Seventeen Questions on a Helical Minibinder

Target, the AMED_5909 family protein from Amycolatopsis (possibly one domain of it): MVVKSYREAATLADAREAVFVLRPERDAALSVWVEFHRANAAMYERVAELDERHHWEALYWVGYEMRQVEKLTQKPEWKSGYGDAR
Starting design, a minibinder of 94 residues: GKRELRLAAIEALRQLRAANQALKGQASIFFDIVEKSPSREVRRRAKKILFALFEQMAPVGDPAWEILDFVQSLGGGQPELDAQVREETRLVMQ

Predicted starting complex, target first:
């Protein structure tokens, strides 16, 4: 099986496979995870215009991936700085 | 070591795959309506139904990733079962 890169994905199936194959290790740095989800969203945006039959599902995945970016870049309220200071 | 946990993971992933396939089947009913209905209102309502179905599909994928991560954390010694867990996870994601 040949795995297409993000830029080579032309169908939703290609895109879903790329995400599966390129997913970072569970202990990867936060920045790696944020970049992964941003790249996924950009790919799904392109795929939504290339794979007409799966247009709406690809757009759903754009939204999903951007919600992951938002979750990962939110500052937790309990870490406002006072707890770690002592 | 933890062979039974890997077998349980495979079964759970197969159940998640079946759930995802059922949702895809339901969603496919609305594809032609969204694209081809002459009524704007019918297309709009079909699109809302379609996105509601997609929202149910994302919860299927998140547990599959968690199961894969869990199995990967168990350590080595069972490469055939670990490969099967990874393949079952891939099939859920299709």
């Amino acid at each position: 099986m040949v795995v297409k890169s993000y830029r080579e994905a032309a169908t939703l199936a290609d895109a879903r496979e790329a995400v599966f194959v390129l997913r970072p290790e569970r202990d990867a740095a936060l920045s790696v995870w944020v970049e992964f989800h941003r790249a996924n969203a950009a790919m799904y945006e392109r795929v939504a215009e290339l794979d007409e039959r799966h247009h709406w599902e690809a757009l759903y995945w754009v939204g999903y991936e951007m919600r992951q970016v938002e979750k990962l870049t939110q500052k937790p309220e309990w870490k406002s700085g006072y707890g770690d200071a002592r | 070591g933890k062979r039974e946990l890997r077998l349980a993971a495979i079964e759970a992933l197969r159940q998640l795959r079946a759930a995802n396939q059922a949702l895809k089947g339901q969603a496919s009913i609305f594809f032609d309506i969204v694209e081809k209905s002459p009524s704007r209102e019918v297309r709009r309502r079909a699109k809302k139904i379609l996105f509601a179905l997609f929202e149910q599909m994302a919860p299927v994928g998140d547990p599959a990733w968690e199961i894969l991560d869990f199995v990967q954390s168990l350590g080595g010694g069972q490469p055939e079962l670990d490969a099967q867990v990874r393949e079952e996870t891939r099939l859920v994601m299709q």

The binder sits against target helices that offer a row of aromatic residues, W56, Y60, W61 and Y64, with F20 nearby. Charged target residues surround them: E17, E57 and R67 on helices, R23, E25, R26 and R53 in loops. Binder helix 2 covers most of the aromatic row, helix 1 reaches W56, R53 and E57, and helix 3 lies over F20 and E17.

Every structure and outcome here is computed: each answer is a predicted change in binding, not one measured in a laboratory. Each variant is compared with the working design, the best so far. Its swaps are kept only if it is predicted to bind better; otherwise they are dropped.

The first variant combines two swaps, M57Y on helix 2 and R90E on helix 3. In the starting design, M57 only grazes target E57, while R90 lies against E17 and F20 and forms a salt bridge with E17. What happens when both change?

Result: The pair is expected to reduce affinity. Y57 now packs against target W61, but E90 places a negative charge close to target E17, also negative. That repulsion probably hurts, though the pair cannot show how much each swap contributes.

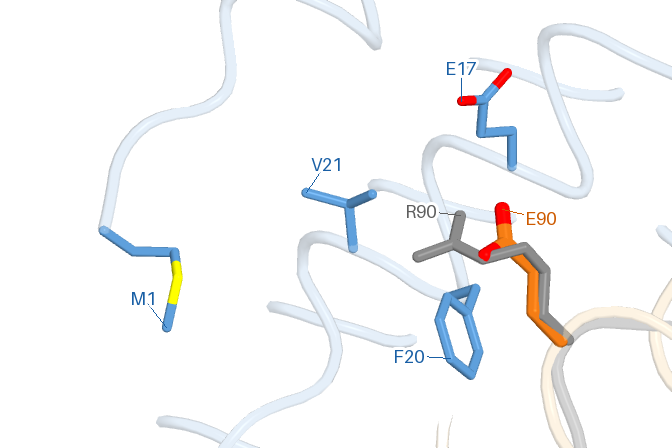
Close-up of R90E near target residues E17 and F20, with the old side chain gray, the new one orange and the target blue. Only one of the repeated predictions is pictured each time, with dashes for its possible hydrogen bonds; the text counts only contacts that most of the models share.

Next, K24S on helix 1. K24 forms a salt bridge with target E57. Can a small, neutral serine stand in for it?

Result: The swap is expected to reduce affinity greatly, and the model gives no reliable placement for the variant. Serine carries no charge to pair with E57, which likely explains at least part of the loss.

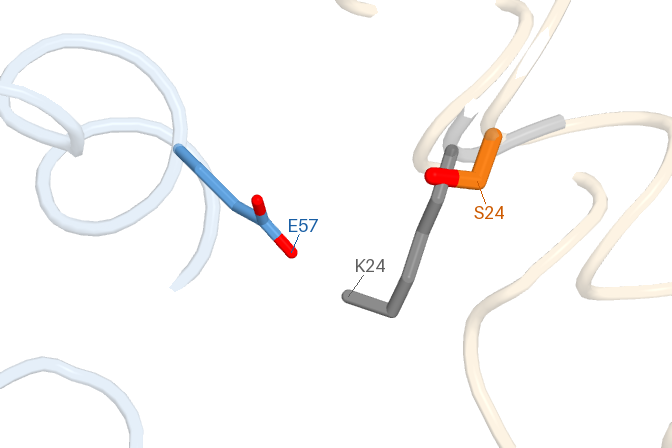
Close-up of K24S beside target E57.

Consider E55I on helix 2. E55 rests on target Y60 and forms a salt bridge with R67. Would a greasy isoleucine suit this place better?

Result: No; this variant is expected to reduce affinity by a large margin, and its binding pose is uncertain. Isoleucine could still touch an aromatic ring, but it cannot answer the positive charge of R67, a likely cause of the drop.

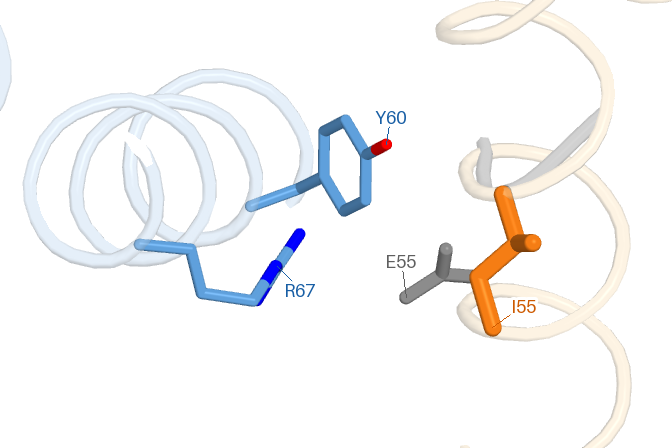
Close-up of E55I with target residues Y60 and R67.

Now T89S on helix 3, where T89 packs against target F20. The swap removes one methyl group. Does that matter?

Result: Affinity is expected to stay about the same, so the working design stands. S89 still packs on F20, and binder L68 now reaches that ring too, which may make up for the lost methyl.

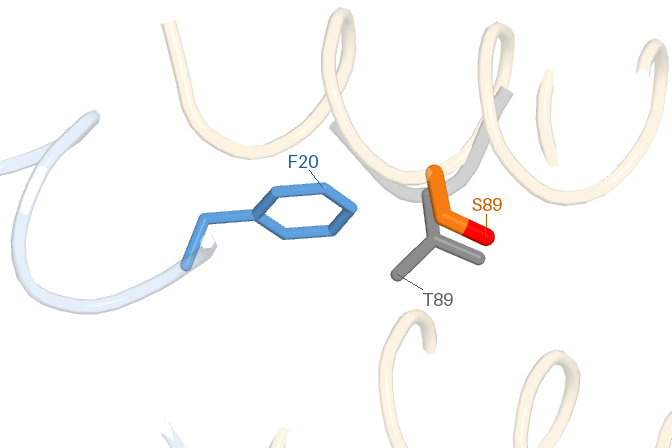
Close-up of T89S at target F20.

Two swaps on helix 2 come together next: F51L and D69Y. F51 packs on target W56 and Y60, and D69 lies against target R26. What does the double variant do?

Result: It is expected to reduce affinity greatly, with no dependable pose. Leucine lacks the aromatic ring of phenylalanine, and tyrosine lacks the negative charge that suits R26. Either loss could contribute, and the pair does not separate them.

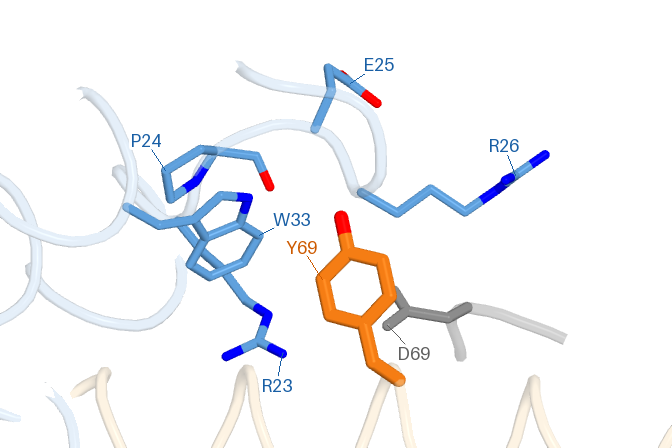
Close-up of D69Y, laid onto the earlier design's pose, near target residues R23, E25 and R26.

The next variant is Q72K, near the end of helix 2. Q72 makes no lasting contact with the target. What might a positive charge do here?

Result: The swap is expected to enhance affinity, so K72 is carried forward in the working design. K72 forms a salt bridge with target E25, and this pairing of opposite charges is the likely source of the gain.

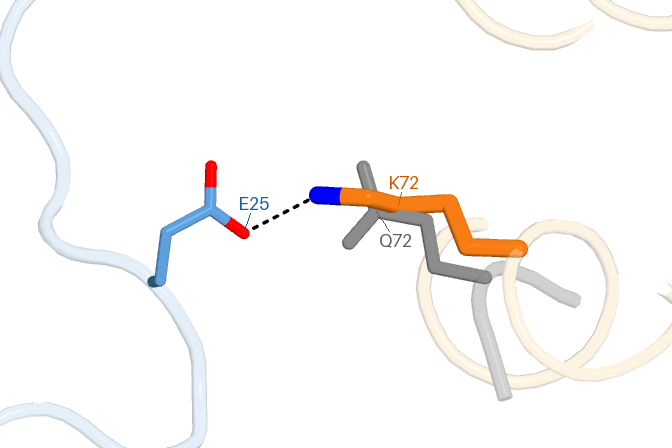
Close-up of Q72K beside target E25.

K47W and A58I, both on helix 2, are tried as a pair. K47 packs on target W56, while the small A58 nestles among Y60, W61 and Y64. Is there room for more bulk?

Result: Seemingly not in this combination, which is expected to reduce affinity greatly and leaves the pose unsettled. Both new side chains are larger, so crowding is a plausible reason, but which swap does the harm is unknown.

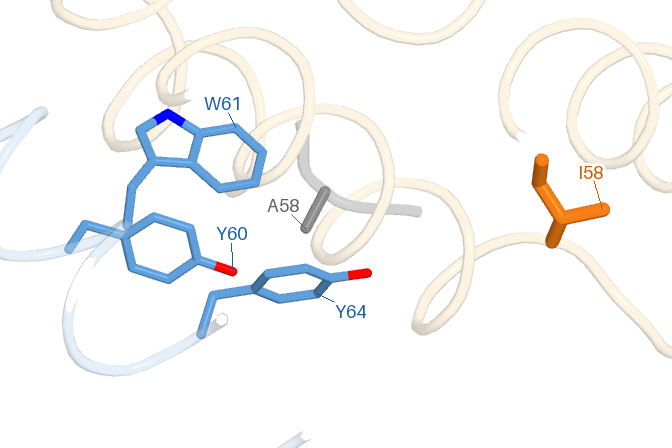
Close-up of A58I, laid onto the earlier design's pose, among target residues Y60, W61 and Y64.

R90Y and Q94A change the far end of the binder. R90 packs on target E17 and F20 and holds a salt bridge with E17; Q94, in the closing loop, lightly touches R16 and E17. Can an aromatic ring and a trimmed loop replace them?

Result: This variant is expected to reduce affinity. Y90 still packs on E17 and F20, but without the salt bridge, and A94 keeps only a faint touch on R16. Binder F54 also loses its packing on target W56. The missing charge at position 90 may be part of the cause, though the swaps are not tested apart.

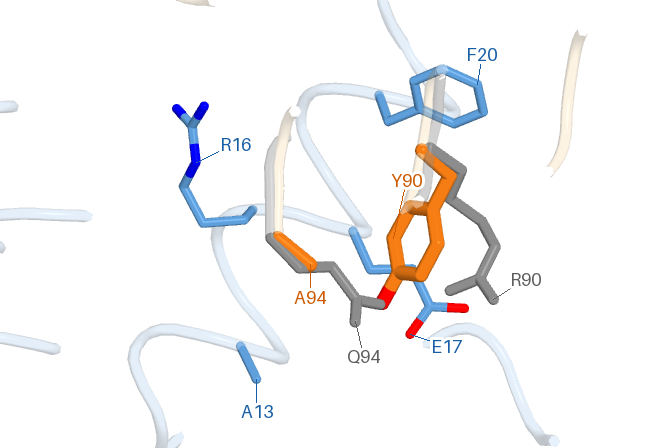
Close-up of R90Y and Q94A near target residues R16, E17 and F20.

What of D62L on helix 2? D62 hydrogen-bonds to target Y64, and leucine is oily and of similar size.

Result: The swap is expected to reduce affinity greatly, and no trustworthy pose emerges. Leucine's side chain cannot form the hydrogen bond, but whether that alone accounts for so large a drop is unclear.

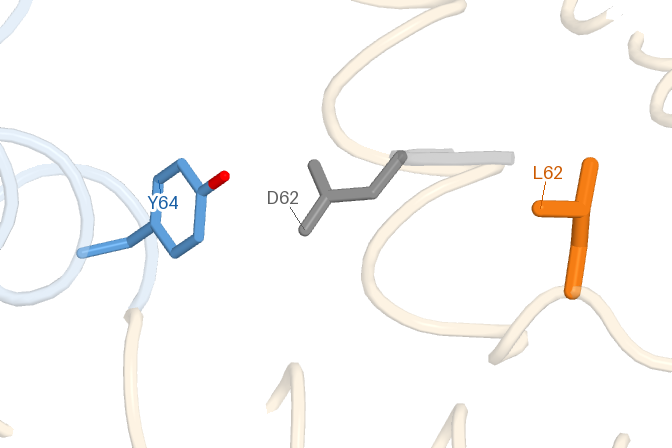
Close-up of D62L, laid onto the earlier design's pose, beside target Y64.

E55D and D62A now appear together. E55 contacts target Y60 and pairs with R67; D62 hydrogen-bonds to Y64. One swap shortens an acid, the other removes one. Where does that leave binding?

Result: Affinity is expected to hold roughly level, and neither swap is kept. D55 retains the contacts with Y60 and the salt bridge with R67, which suggests that the negative charge matters more here than its exact reach. A62 makes no steady contact, and F54 loses its packing on W56, yet the total barely shifts.

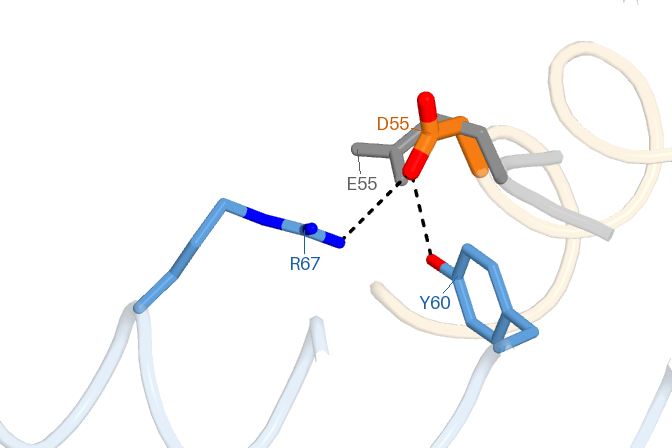
Close-up of E55D with target residues Y60 and R67.

Position 24 returns with K24F. The working design still has K24 in its salt bridge with target E57. Could a large aromatic side chain do what a small polar one did not?

Result: It is expected to reduce affinity greatly, again without a reliable pose. Phenylalanine, like serine, has no positive charge for E57, so the two variants point to the same likely reason.

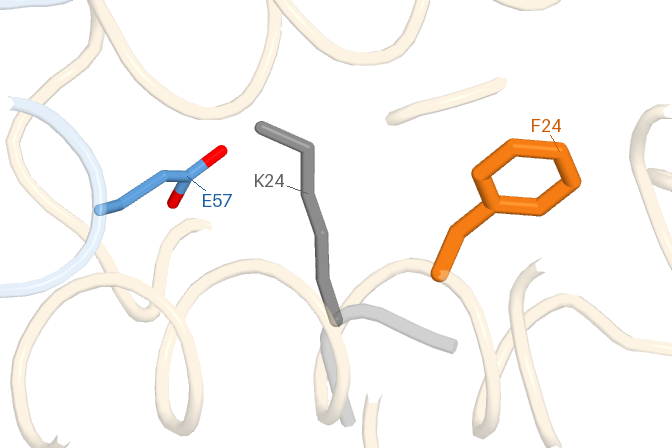
Close-up of K24F, laid onto the earlier design's pose, beside target E57.

Next comes M57D on helix 2. M57 makes only slight contact with target E57. Is such a lightly used position free to change?

Result: Apparently not to aspartate, which is expected to reduce affinity greatly and leaves the pose in doubt. A second negative charge near E57 would probably be repelled.

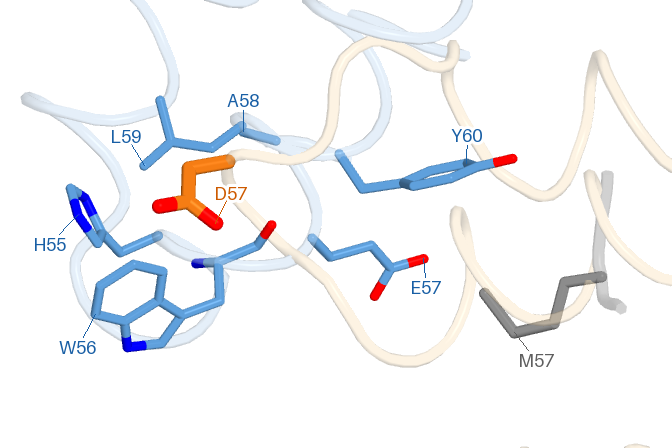
Close-up of M57D, laid onto the earlier design's pose, near target residues W56, E57 and Y60.

F31L on helix 1 is joined by D62E on helix 2. F31 brushes target R53, and D62 hydrogen-bonds to Y64. What follows from a smaller oily side chain and a longer acid?

Result: The pair is expected to enhance affinity, and both L31 and E62 enter the working design. L31 lightly touches W56 as well as R53, and E62 keeps the hydrogen bond to Y64, while binder E35 loses one to W56. These modest changes do not clearly explain the gain, nor show which swap earns it.

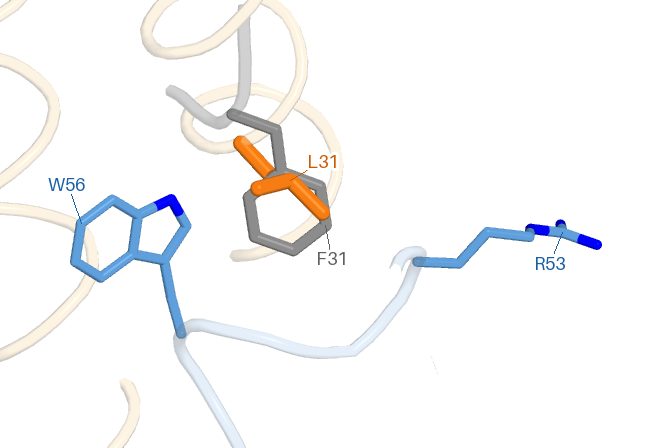
Close-up of F31L near target residues R53 and W56.

D69N and R90K form the next variant. D69 packs on target R26 and forms a salt bridge with it; R90 packs on E17 and F20 and pairs with E17. One swap removes a charge, the other keeps it. Does the binder tolerate both?

Result: Together they are expected to reduce affinity. N69 scarcely meets R26, whereas K90 keeps its packing and its salt bridge. M93 gains packing on F20, but E62 loses its hydrogen bond to Y64. The lost charge at position 69 is a reasonable suspect, not a proven one.

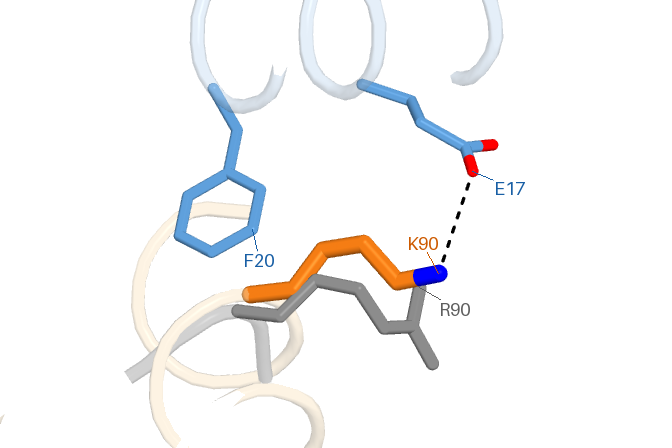
Close-up of R90K with target residues E17 and F20.

E62K tests the recently added acid. E62 hydrogen-bonds to target Y64. What if its charge is reversed?

Result: The swap is expected to reduce affinity. K62 finds no steady partner on the target. Losing the hydrogen bond may matter, but D62A lost it at little cost when paired with E55D, so the new positive charge may itself be unwelcome.

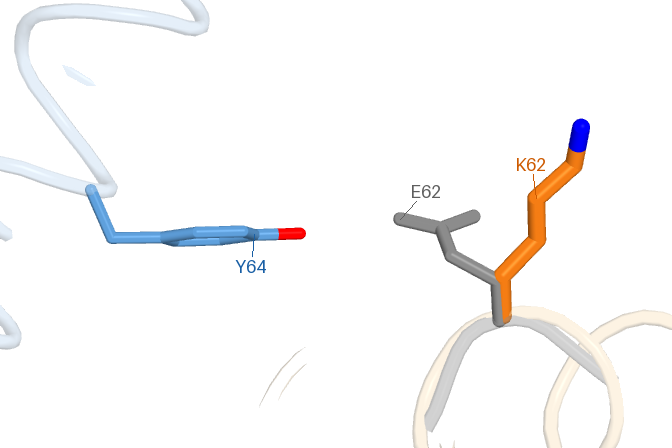
Close-up of E62K beside target Y64.

K72D likewise reverses a charge, at the end of helix 2. K72 holds a salt bridge with target E25. Can an acid serve there?

Result: This variant is expected to reduce affinity. D72 makes no lasting contact, and its negative charge cannot pair with E25, which fits the benefit seen when lysine arrived.

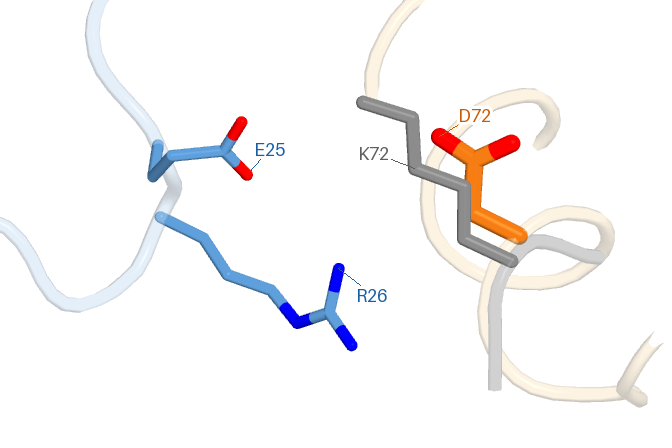
Close-up of K72D near target residues E25 and R26.

G61I fills a bare spot on helix 2. G61 has no side chain and no steady contact with the target. Is bulk welcome here?

Result: Yes, the swap is expected to enhance affinity, and I61 joins the working design. It packs on target W61, and E62 now also packs on Y64. Added oily contact with an aromatic residue is the likely reason.

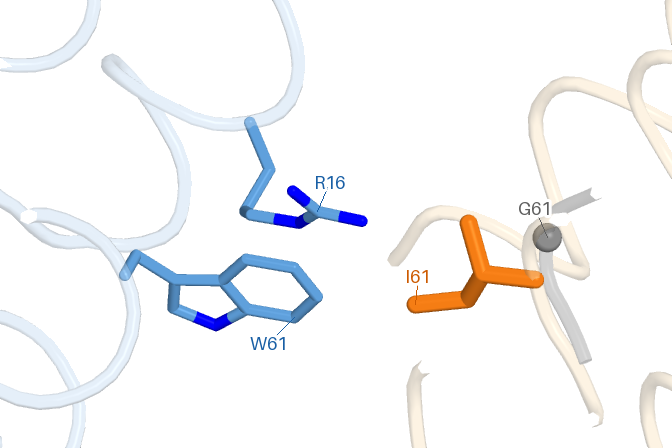
Close-up of G61I near target residues R16 and W61.

That variant is the best of the series. It carries Q72K, F31L, D62E and G61I, and is predicted to bind far better than the starting design.

Final design: GKRELRLAAIEALRQLRAANQALKGQASIFLDIVEKSPSREVRRRAKKILFALFEQMAPVIEPAWEILDFVKSLGGGQPELDAQVREETRLVMQ

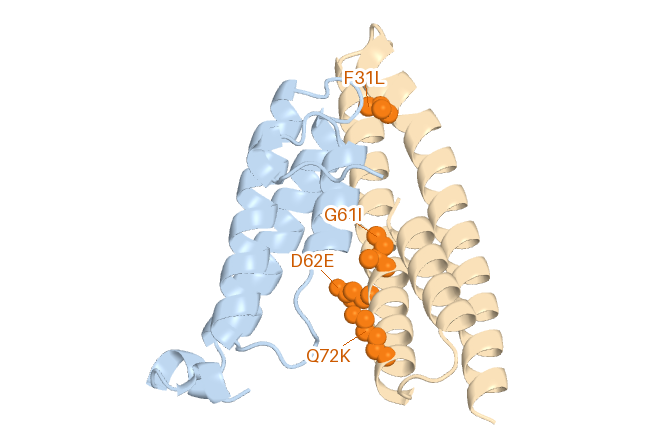
The whole final complex, with the target pale blue, the binder pale orange and the side chains that differ from the start shown as orange spheres.

What does this target want from a binder? The predictions favor an oily, well-fitted helix 2 over the aromatic row, edged with charges that oppose the target's own. F51 and F54 cover W56 and Y60, and I61 adds packing on W61. Bulk is not welcome everywhere, since A58I with K47W fares badly, though the pair leaves the culprit open.

Charge is the clearest lesson. Position 24 favors lysine facing E57, as both neutral swaps fail there. Position 72 also favors lysine, facing E25. Position 55 favors an acid facing R67, and aspartate seems to serve about as well as glutamate. An acid at 69 suits R26, though both swaps there were tested in company. At 90, arginine facing E17 remains the safest choice; every replacement came with another swap, and even lysine, which keeps the salt bridge, was in a weaker pair.

At 62, glutamate beside Y64 is favored over lysine, and leucine is best avoided in place of the original aspartate. Position 89 needs only a small side chain against F20. Above all, avoid a negative charge near E17, E25 or E57, and avoid giving up a charged partner for a neutral side chain, however well its shape might seem to fit.